Variants of a minibinder against a putative restriction endonuclease domain-containing protein

Target sequence: MSAVSEDELGDEPPYRWPIPPAEGWTADDLDRIPGLPPHTELIDGSLVFMSAQTRFHSRMMRLLDNALLAQAPAHLDVDREMAVRLDQKNRPEPDIVVFPAEAVTGPNQTWYRPEDIVLAVEVVSADSRERDREVKPRKYAAAGVPHFWRVEQDGDQGLPVVYVYELDPATMVYGLTGIFHDRLKVTVPFEIDIDLTAINSGRRSTS

Starting binder sequence: MLRLTIIDSNEPEPEIIDLPFALEDEEVQDILNREFDEFKRYARKRNQSVKVYIKWEDGAYNVYLITSSREINYIFREIQ

A model of the two together, with the target as the first chain:
Amino acid sequence: MSAVSEDELGDEPPYRWPIPPAEGWTADDLDRIPGLPPHTELIDGSLVFMSAQTRFHSRMMRLLDNALLAQAPAHLDVDREMAVRLDQKNRPEPDIVVFPAEAVTGPNQTWYRPEDIVLAVEVVSADSRERDREVKPRKYAAAGVPHFWRVEQDGDQGLPVVYVYELDPATMVYGLTGIFHDRLKVTVPFEIDIDLTAINSGRRSTS
Amino acid sequence: MLRLTIIDSNEPEPEIIDLPFALEDEEVQDILNREFDEFKRYARKRNQSVKVYIKWEDGAYNVYLITSSREINYIFREIQ
């Protein structure tokens, strides 16, 4: 949990709604627009953000981030909520990224190049519109990101379903290679075996 | 002069308001902040998240406020 500094909110209005320049916003502009909410994305030149995330989103990110980091080979690292600068008009922030450890340039790094991304994971809220579900995956595929997971909440149980995609490098389009409900077991980008039902586990076990 | 068009999925017809100020004026900020605060309250009562889009589209400044049960588009168009 991070806190917003009281000094940042002292004498200013709570929000400053940015007005685009004549050409629209670019990925470079995101770092210069004052007062943007955390995790603001740029999608086709549009600023996009969420005011709050669901508990499902939070728990899935924790489950997947922890599992991927624990299972990744030593040359791969895992981050959450780091931007990927796809092009001038597109700077999304995947919920989780897997990337070569050597892609890290230092503690002040704010984004990764798409060619450094091995896997991008999106946890999609139940209230996402159908169009919005497809936009970011198409952009990741066009940028050459080889593996993509879409995580959705399965209805009335609050359990996940994970759609696993692999890039076809000849077409630059994702193909669905698996749908997983209880156990996510794949061999690419590395050996992964995740108990998805563990999302509801809140207690630490004593060994 | 601005024309503000409000398209609310919960209302049968758009609301149109002519505003005697410019897009850069603080009155636009006051309107958007008030509307966003109210929309967040609406969403919180329903345990819903809010997604916001901000874009320049078709010569107008657009702000979308979206939940699973409601969408409001605020369109600010300069009029002559």
């Amino acid at each position: 949990m991070s806190a917003v500094s009281e000094d940042e909110l002292g004498d200013e209005p709570p929000y400053r709604w940015p007005i685009p320049p004549a050409e629209g916003w670019t990925a470079d502009d995101l770092d210069r627009i004052p007062g943007l909410p955390p995790h603001t994305e740029l999608i086709d030149g549009s600023l996009v953000f969420m005011s709050a995330q669901t508990r499902f989103h939070s728990r899935m990110m924790r489950l997947l981030d922890n599992a991927l980091l624990a299972q990744a080979p030593a040359h791969l690292d895992v981050d959450r909520e780091m931007a990927v600068r796809l092009d001038q008009k597109n700077r999304p922030e995947p919920d989780i990224v897997v990337f070569p450890a050597e892609a890290v340039t230092g503690p002040n790094q704010t984004w990764y190049r798409p060619e450094d991304i091995v896997l991008a994971v999106e946890v999609v809220s139940a209230d996402s519109r159908e169009r919005d579900r497809e936009v970011k995956p198409r952009k990741y595929a066009a940028a050459g990101v080889p593996h993509f997971w879409r995580v959705e909440q399965d209805g009335d149980q609050g359990l996940p379903v994970v759609y696993v995609y692999e890039l076809d490098p000849a077409t630059m389009v994702y193909g669905l290679t698996g749908i997983f409900h209880d156990r996510l077991k794949v061999t690419v980008p590395f050996e992964i075996d995740i108990d998805l039902t563990a999302i509801n586990s809140g207690r630490r076990s004593t060994s | 002069m601005l024309r503000l068009t409000i398209i609310d999925s919960n209302e049968p017809e758009p609301e149109i308001i002519d505003l005697p100020f410019a897009l850069e004026d603080e009155e636009v900020q006051d309107i958007l902040n008030r509307e966003f605060d109210e929309f967040k309250r609406y969403a919180r009562k329903r345990n819903q998240s809010v997604k916001v889009y901000i874009k320049w589209e078709d010569g107008a400044y657009n702000v979308y406020l979206i939940t699973s049960s409601r969408e409001i588009n605020y369109i600010f168009r300069e009029i002559q």

Every structure and binding effect described here was predicted by computation, not measured.

1. The change p.Ser68Arg replaced a binder loop serine that lay against target Asp127. Next to the running best, then the starting binder, this design was predicted to bind about equally well and was not kept. Arginine formed a salt bridge with Asp127, perhaps too exposed to water to add much.

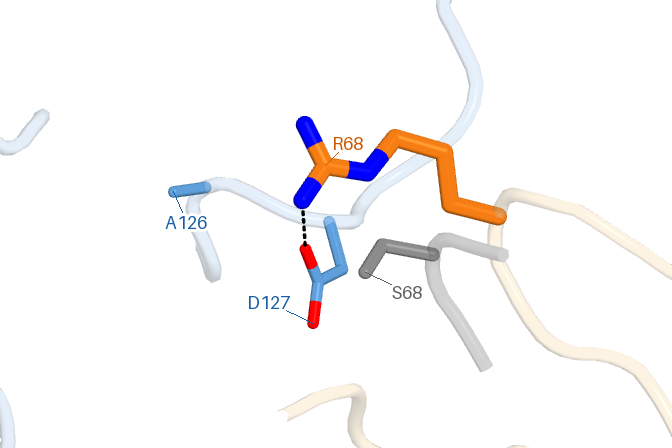
Binder change p.Ser68Arg, with the old side chain in gray, the new one in orange, and target Ala126 and Asp127 in blue. Here and below, any dashes link polar atoms that lie close in one sampled model; the text counts only contacts that most of the models share.

2. In another binder loop, p.Ser49Tyr enlarged a residue that only grazed target Met50, Ala52 and Asp127. The modeled complex suggested essentially unchanged binding. Tyrosine rested on target Met50, Ala52 and Thr54 and hydrogen-bonded to Ser125, while its backbone bonded to Asp127. The cost of ordering a large side chain may have offset these contacts.

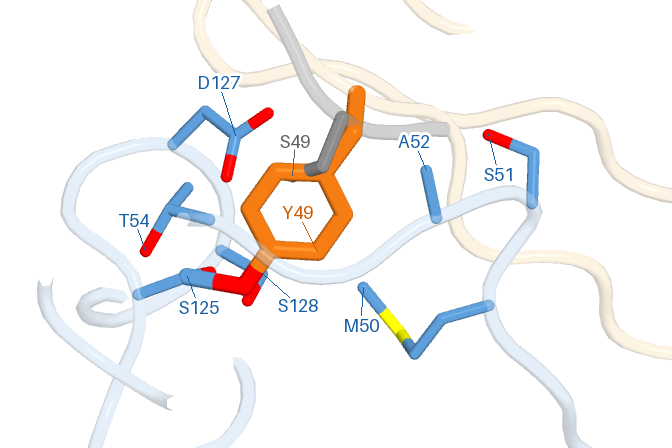
p.Ser49Tyr beside target Met50, Ala52, Thr54, Ser125 and Asp127.

3. On binder strand 3, p.Lys51Met replaced a lysine that touched target Val48 and Met50 and paired with Asp132. Predicted affinity stayed near the baseline of the running best. Methionine kept both nonpolar contacts and reached target Ser128, and binder Ser49 gained a hydrogen bond to the target's Ala52 backbone. These gains possibly balanced the lost salt bridge.

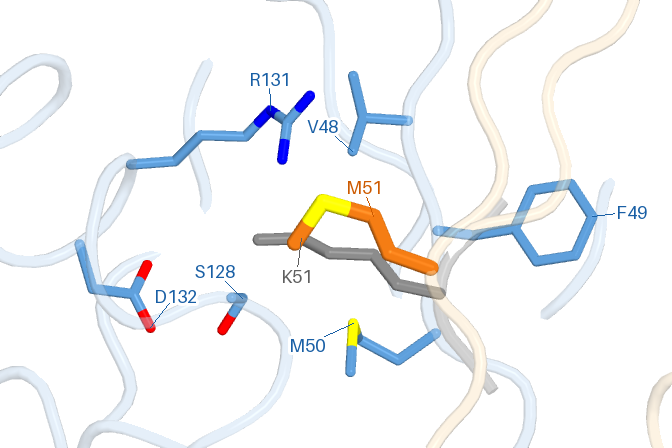
p.Lys51Met with target Val48, Met50, Ser128 and Asp132.

4. This design combined p.Phe36Val in binder helix 1 with p.Val52Phe on strand 3. Both original residues touched target Trp17, and Val52 also met target Phe49 through its side chain and backbone. The predicted hold on the target was looser. Those contacts survived, and binder Phe52 added target Met50 and Ser51. Moving the aromatic bulk from helix to strand may have spoiled the fit, though neither change was tested alone.

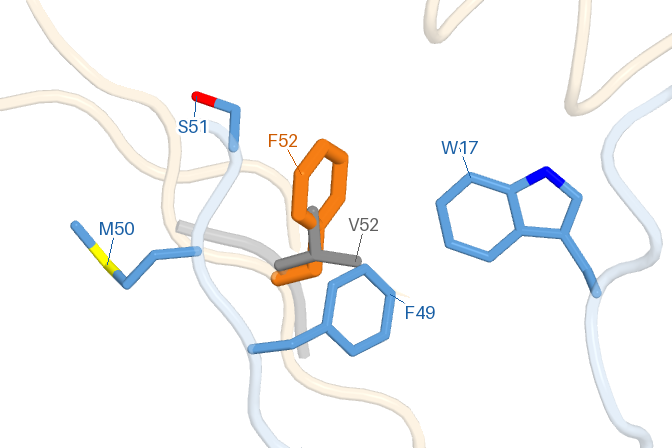
p.Val52Phe among target Trp17, Phe49, Met50 and Ser51.

5. In binder helix 1, p.Asp37Leu replaced an aspartate with no consistent target contact. The computed interface was likely about as good as that of the running best. Leucine merely brushed target Leu9, and binder Lys40 gained a salt bridge with target Glu12. Both contacts were probably too peripheral to matter.

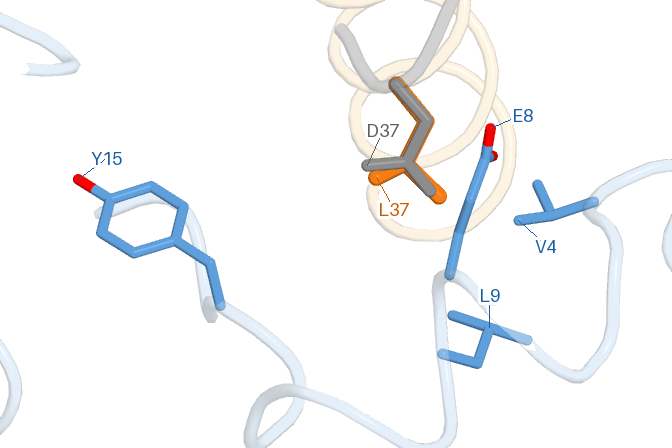
p.Asp37Leu near target Val4, Glu8, Leu9 and Tyr15.

6. Binder strand 3 received p.Ile54Trp and p.Trp56Tyr. Ile54 had nestled against target Trp17, Pro18 and Trp25, and Trp56 against target Pro20. This variant was predicted to bind worse than the running best. The new tryptophan gained side-chain contact with target Leu47 and Phe49 but lost Trp25, while the tyrosine added target Ala22. Binder Tyr61 stopped leaning on target Pro18, which suggested crowding, although either change could have been responsible.

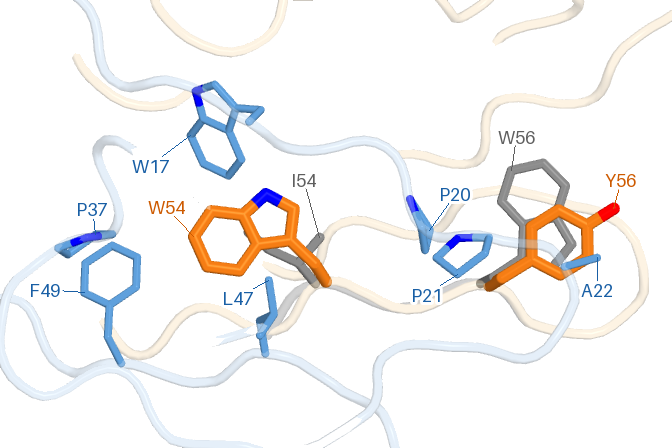
p.Ile54Trp and p.Trp56Tyr with target Trp17, Pro20, Ala22, Leu47 and Phe49.

7. The changes p.Leu23Ile, in a binder loop, and p.Leu32Val, in helix 1, altered leucines touching target Ile19 and Trp17, respectively. The modeled complex suggested that the pair loosened binding. Both residues kept their partners, but binder Ile54 and Tyr61 lost their contacts with target Pro18, including a hydrogen bond. One or both beta-branched replacements may have shifted the neighboring packing.

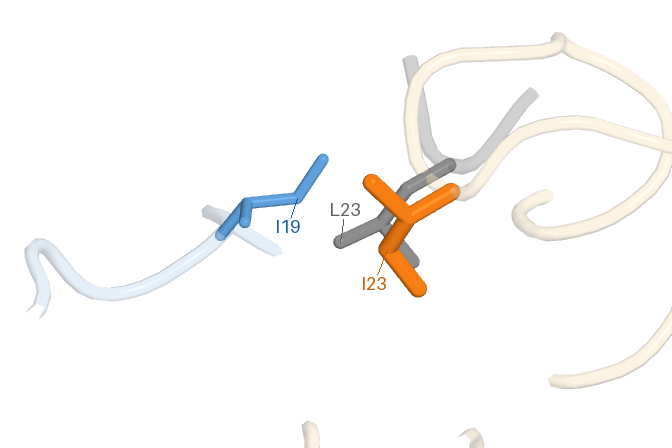
p.Leu23Ile beside target Ile19.

8. In binder helix 1, p.Asn33Val replaced an asparagine that lay against target Tyr15 and hydrogen-bonded to its backbone and to Trp17. With the running best as the baseline, the change lowered predicted affinity. Valine only skimmed target Pro13 and Trp17. Its side chain cannot form hydrogen bonds, a loss that apparently outweighed a new bond from the binder's Glu24 backbone to target Arg16.

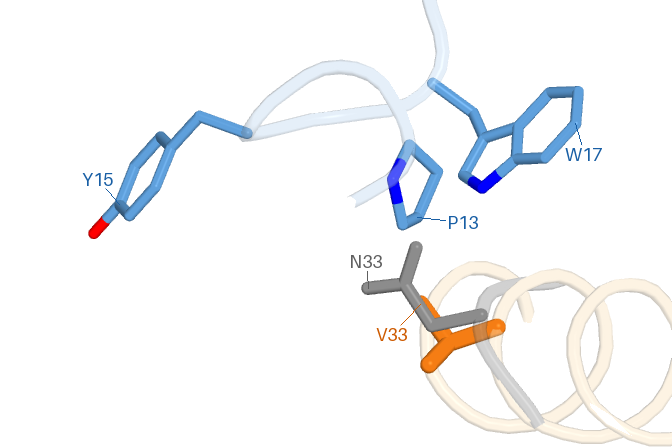
p.Asn33Val with target Pro13, Tyr15 and Trp17.

9. On binder strand 4, p.Leu65Val shortened a residue in faint contact with target Trp17. The predicted hold was neither clearly tighter nor looser. Valine made no lasting target contact, and binder Glu71 lost its salt bridge with target Arg129, so neither interaction seemed essential.

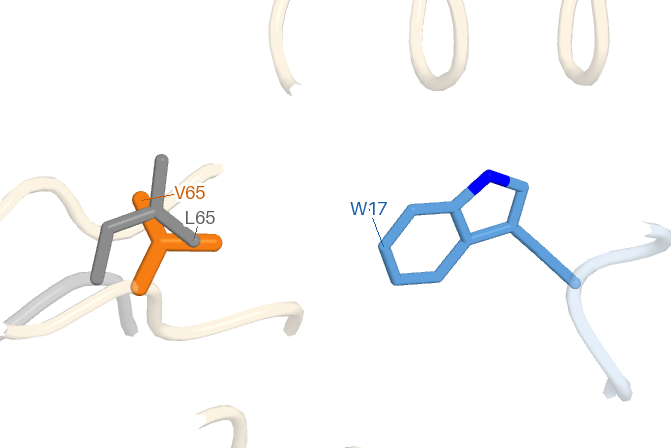
p.Leu65Val near target Trp17.

10. This design paired p.Gln29Ser in binder helix 1 with p.Ser49Ile in a loop. The glutamine had touched target Arg16 and Trp17 and hydrogen-bonded to the latter's backbone, while the serine had grazed target Met50, Ala52 and Asp127. The computed interface was likely better, and this design replaced the starting binder as the running best. Binder Ser29 preserved the hydrogen bond, Ile49 settled onto target Met50 and Ala52, and binder Phe36 reached target Phe49. Closer nonpolar packing was a plausible cause, but the two changes' contributions could not be separated.

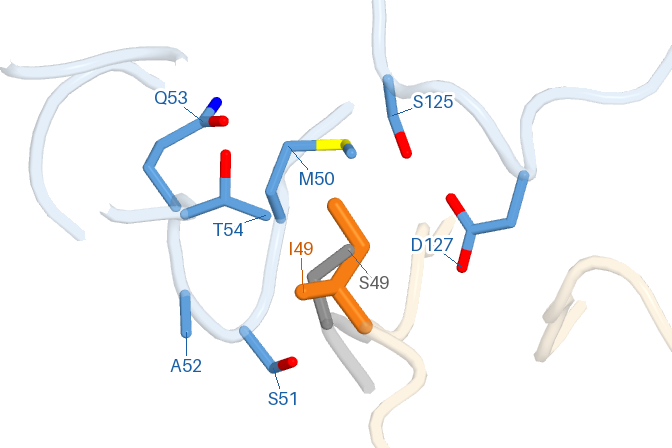
p.Ser49Ile among target Met50, Ala52, Gln53, Thr54 and Asp127.

11. On binder strand 3, p.Tyr53Ile replaced a tyrosine resting on target Val48. Next to the running best, the variant was predicted to bind better, and it was carried forward. Isoleucine kept that contact, binder Ile49 reached target Thr54, and binder Ser68 hydrogen-bonded to the target's Asp127 backbone. Beta-branched residues favor strands, so isoleucine may have steadied the segment that paired with the target.

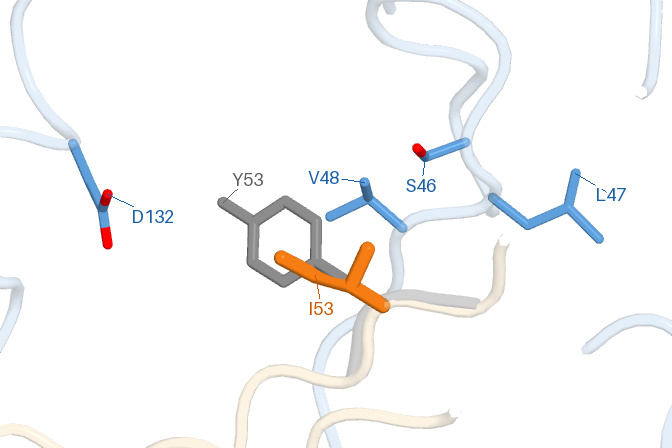
p.Tyr53Ile with target Ser46, Leu47, Val48 and Asp132.

12. On the same binder strand, p.Ile54Tyr replaced a side chain touching target Trp17 and Pro18. The modeled complex suggested looser binding than with the running best. Tyrosine added side-chain contacts with target Leu47 and Phe49, but binder Glu26, Ser29 and Tyr61 lost interactions with target Arg16, Trp17 and Pro18, respectively. As with tryptophan in design 6, a large ring here may have displaced this target loop.

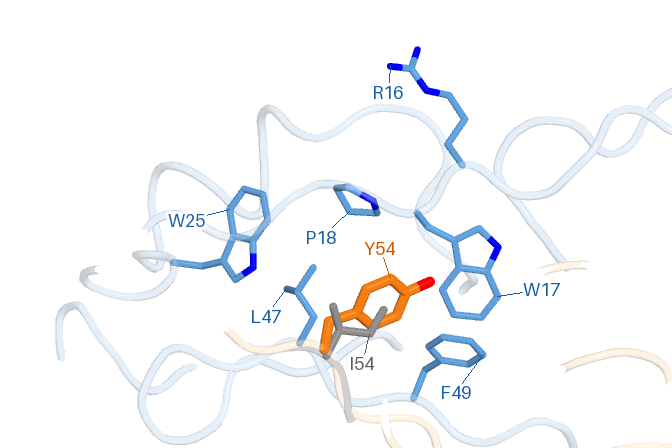
p.Ile54Tyr among target Arg16, Trp17, Pro18, Trp25, Leu47 and Phe49.

13. This design joined p.Glu26Thr in binder helix 1 to p.Val52Phe on strand 3. The glutamate had formed a salt bridge with target Arg16, and the valine had sat against target Trp17 and Phe49. Relative to the running best, predicted affinity fell sharply. Threonine found no stable partner, phenylalanine gained none, and binder Phe36 and Lys40 came away from target Ser51. Since design 4 shared p.Val52Phe, crowding was a reasonable suspect, though the missing salt bridge could also have contributed.

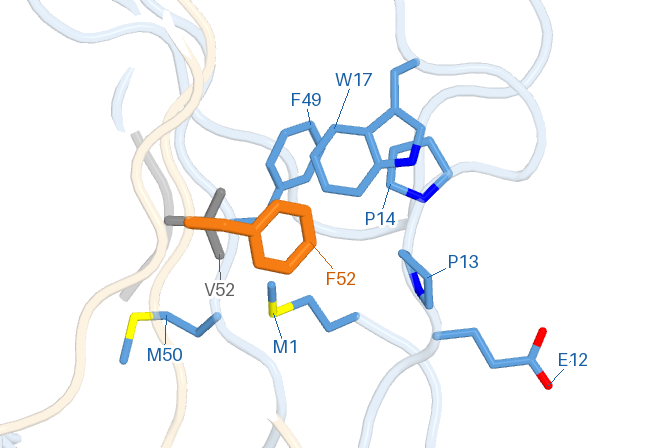
p.Val52Phe with target Pro14, Trp17, Phe49 and Met50.

14. On binder strand 4, p.Tyr61Met replaced a tyrosine that covered target Pro18, Ile19 and Pro20 and hydrogen-bonded to the Pro18 backbone. The predicted hold was tighter, and this design became the running best. Methionine retained only Ile19 and Pro20, but binder Glu24, Ile54 and Trp56 gained contacts with target Ile19, Pro20 and Pro21, respectively. A slimmer, flexible side chain probably let the proline-rich loop settle closer.

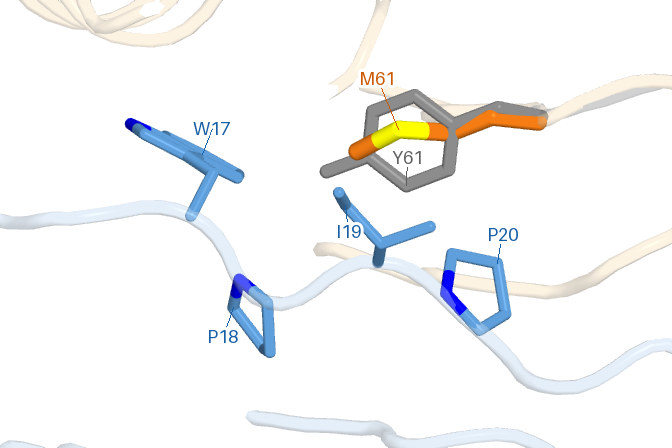
p.Tyr61Met beside target Trp17, Pro18, Ile19 and Pro20.

15. The changes p.Phe36Tyr, in binder helix 1, and p.Ser68Ala, in a loop, came together. The phenylalanine had touched target Trp17, Phe49 and Ser51, and the serine target Asp127. The computed interface was likely on a par with that of the running best. Tyrosine lost Ser51 but kept both aromatic partners, and alanine still met Asp127, so the important packing seemed preserved.

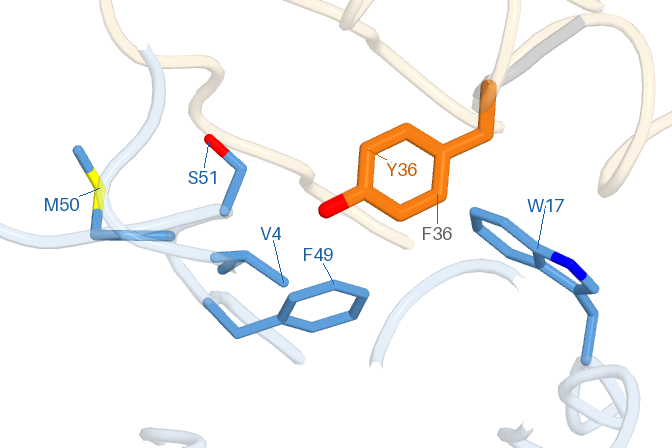
p.Phe36Tyr with target Trp17, Phe49 and Ser51.

16. The change p.Ile49Val trimmed a binder loop residue lying against target Met50, Ala52, Gln53 and Thr54. The variant was predicted to bind about as well as the running best. Valine lost Gln53 and Thr54 but retained Met50, Ala52 and a backbone hydrogen bond to target Asp127, which appeared sufficient.

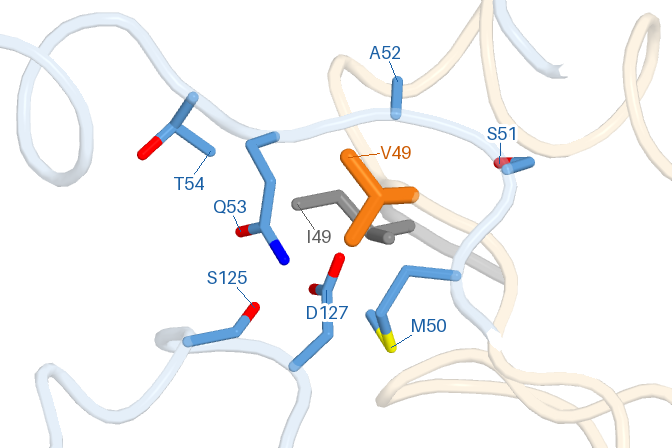
p.Ile49Val among target Met50, Ala52, Gln53, Thr54 and Asp127.

17. In a binder loop, p.Glu24Gln neutralized a residue that touched target Ile19 and bonded through its backbone to target Arg16. The modeled complex suggested no appreciable difference in binding, and the running best stood. Glutamine kept Ile19 but lost the hydrogen bond, implying that neither that bond nor the charge mattered much.

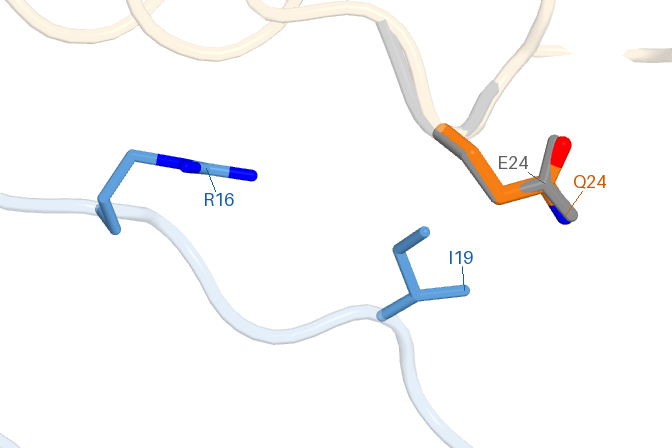
p.Glu24Gln beside target Arg16 and Ile19.

The overall best was design 14, which carried p.Gln29Ser, p.Ser49Ile, p.Tyr53Ile and p.Tyr61Met and was predicted to bind far better than the starting binder.

Final binder sequence: MLRLTIIDSNEPEPEIIDLPFALEDEEVSDILNREFDEFKRYARKRNQIVKVIIKWEDGAMNVYLITSSREINYIFREIQ

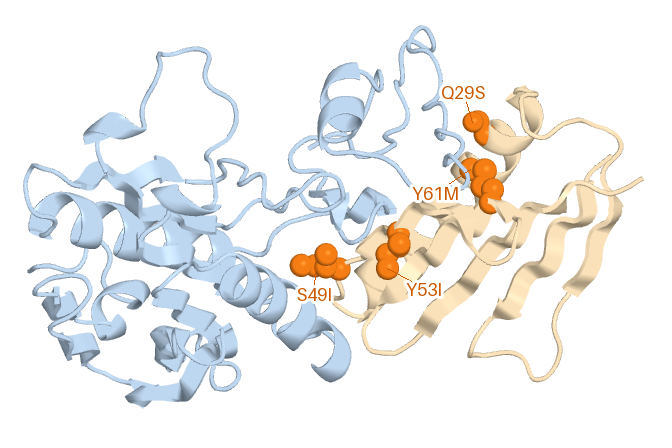
The final complex, with the target in pale blue, the binder in pale orange, and side chains that differ from the start as orange spheres.

The predictions favored a binder whose Val50, Val52 and Ile54 paired backbone to backbone with target Ser51, Phe49 and Leu47. Around target Trp17, they favored nonpolar packing from binder Leu32, Val52, Ile54 and an aromatic residue at 36, with hydrogen bonds from the small polar Ser29 and Asn33. Isoleucine suited binder position 53, isoleucine or valine suited 49, and flexible methionine suited 61, beside the target's proline-rich loop.

Designs with aromatic rings at binder positions 52 or 54, valine at 33, or the combined replacement of Leu23 and Leu32 were all predicted to bind worse. Adding peripheral salt bridges made little difference. Overall, the predictions favored side chains that fitted without disturbing their neighbors over larger ones that simply touched more of the target.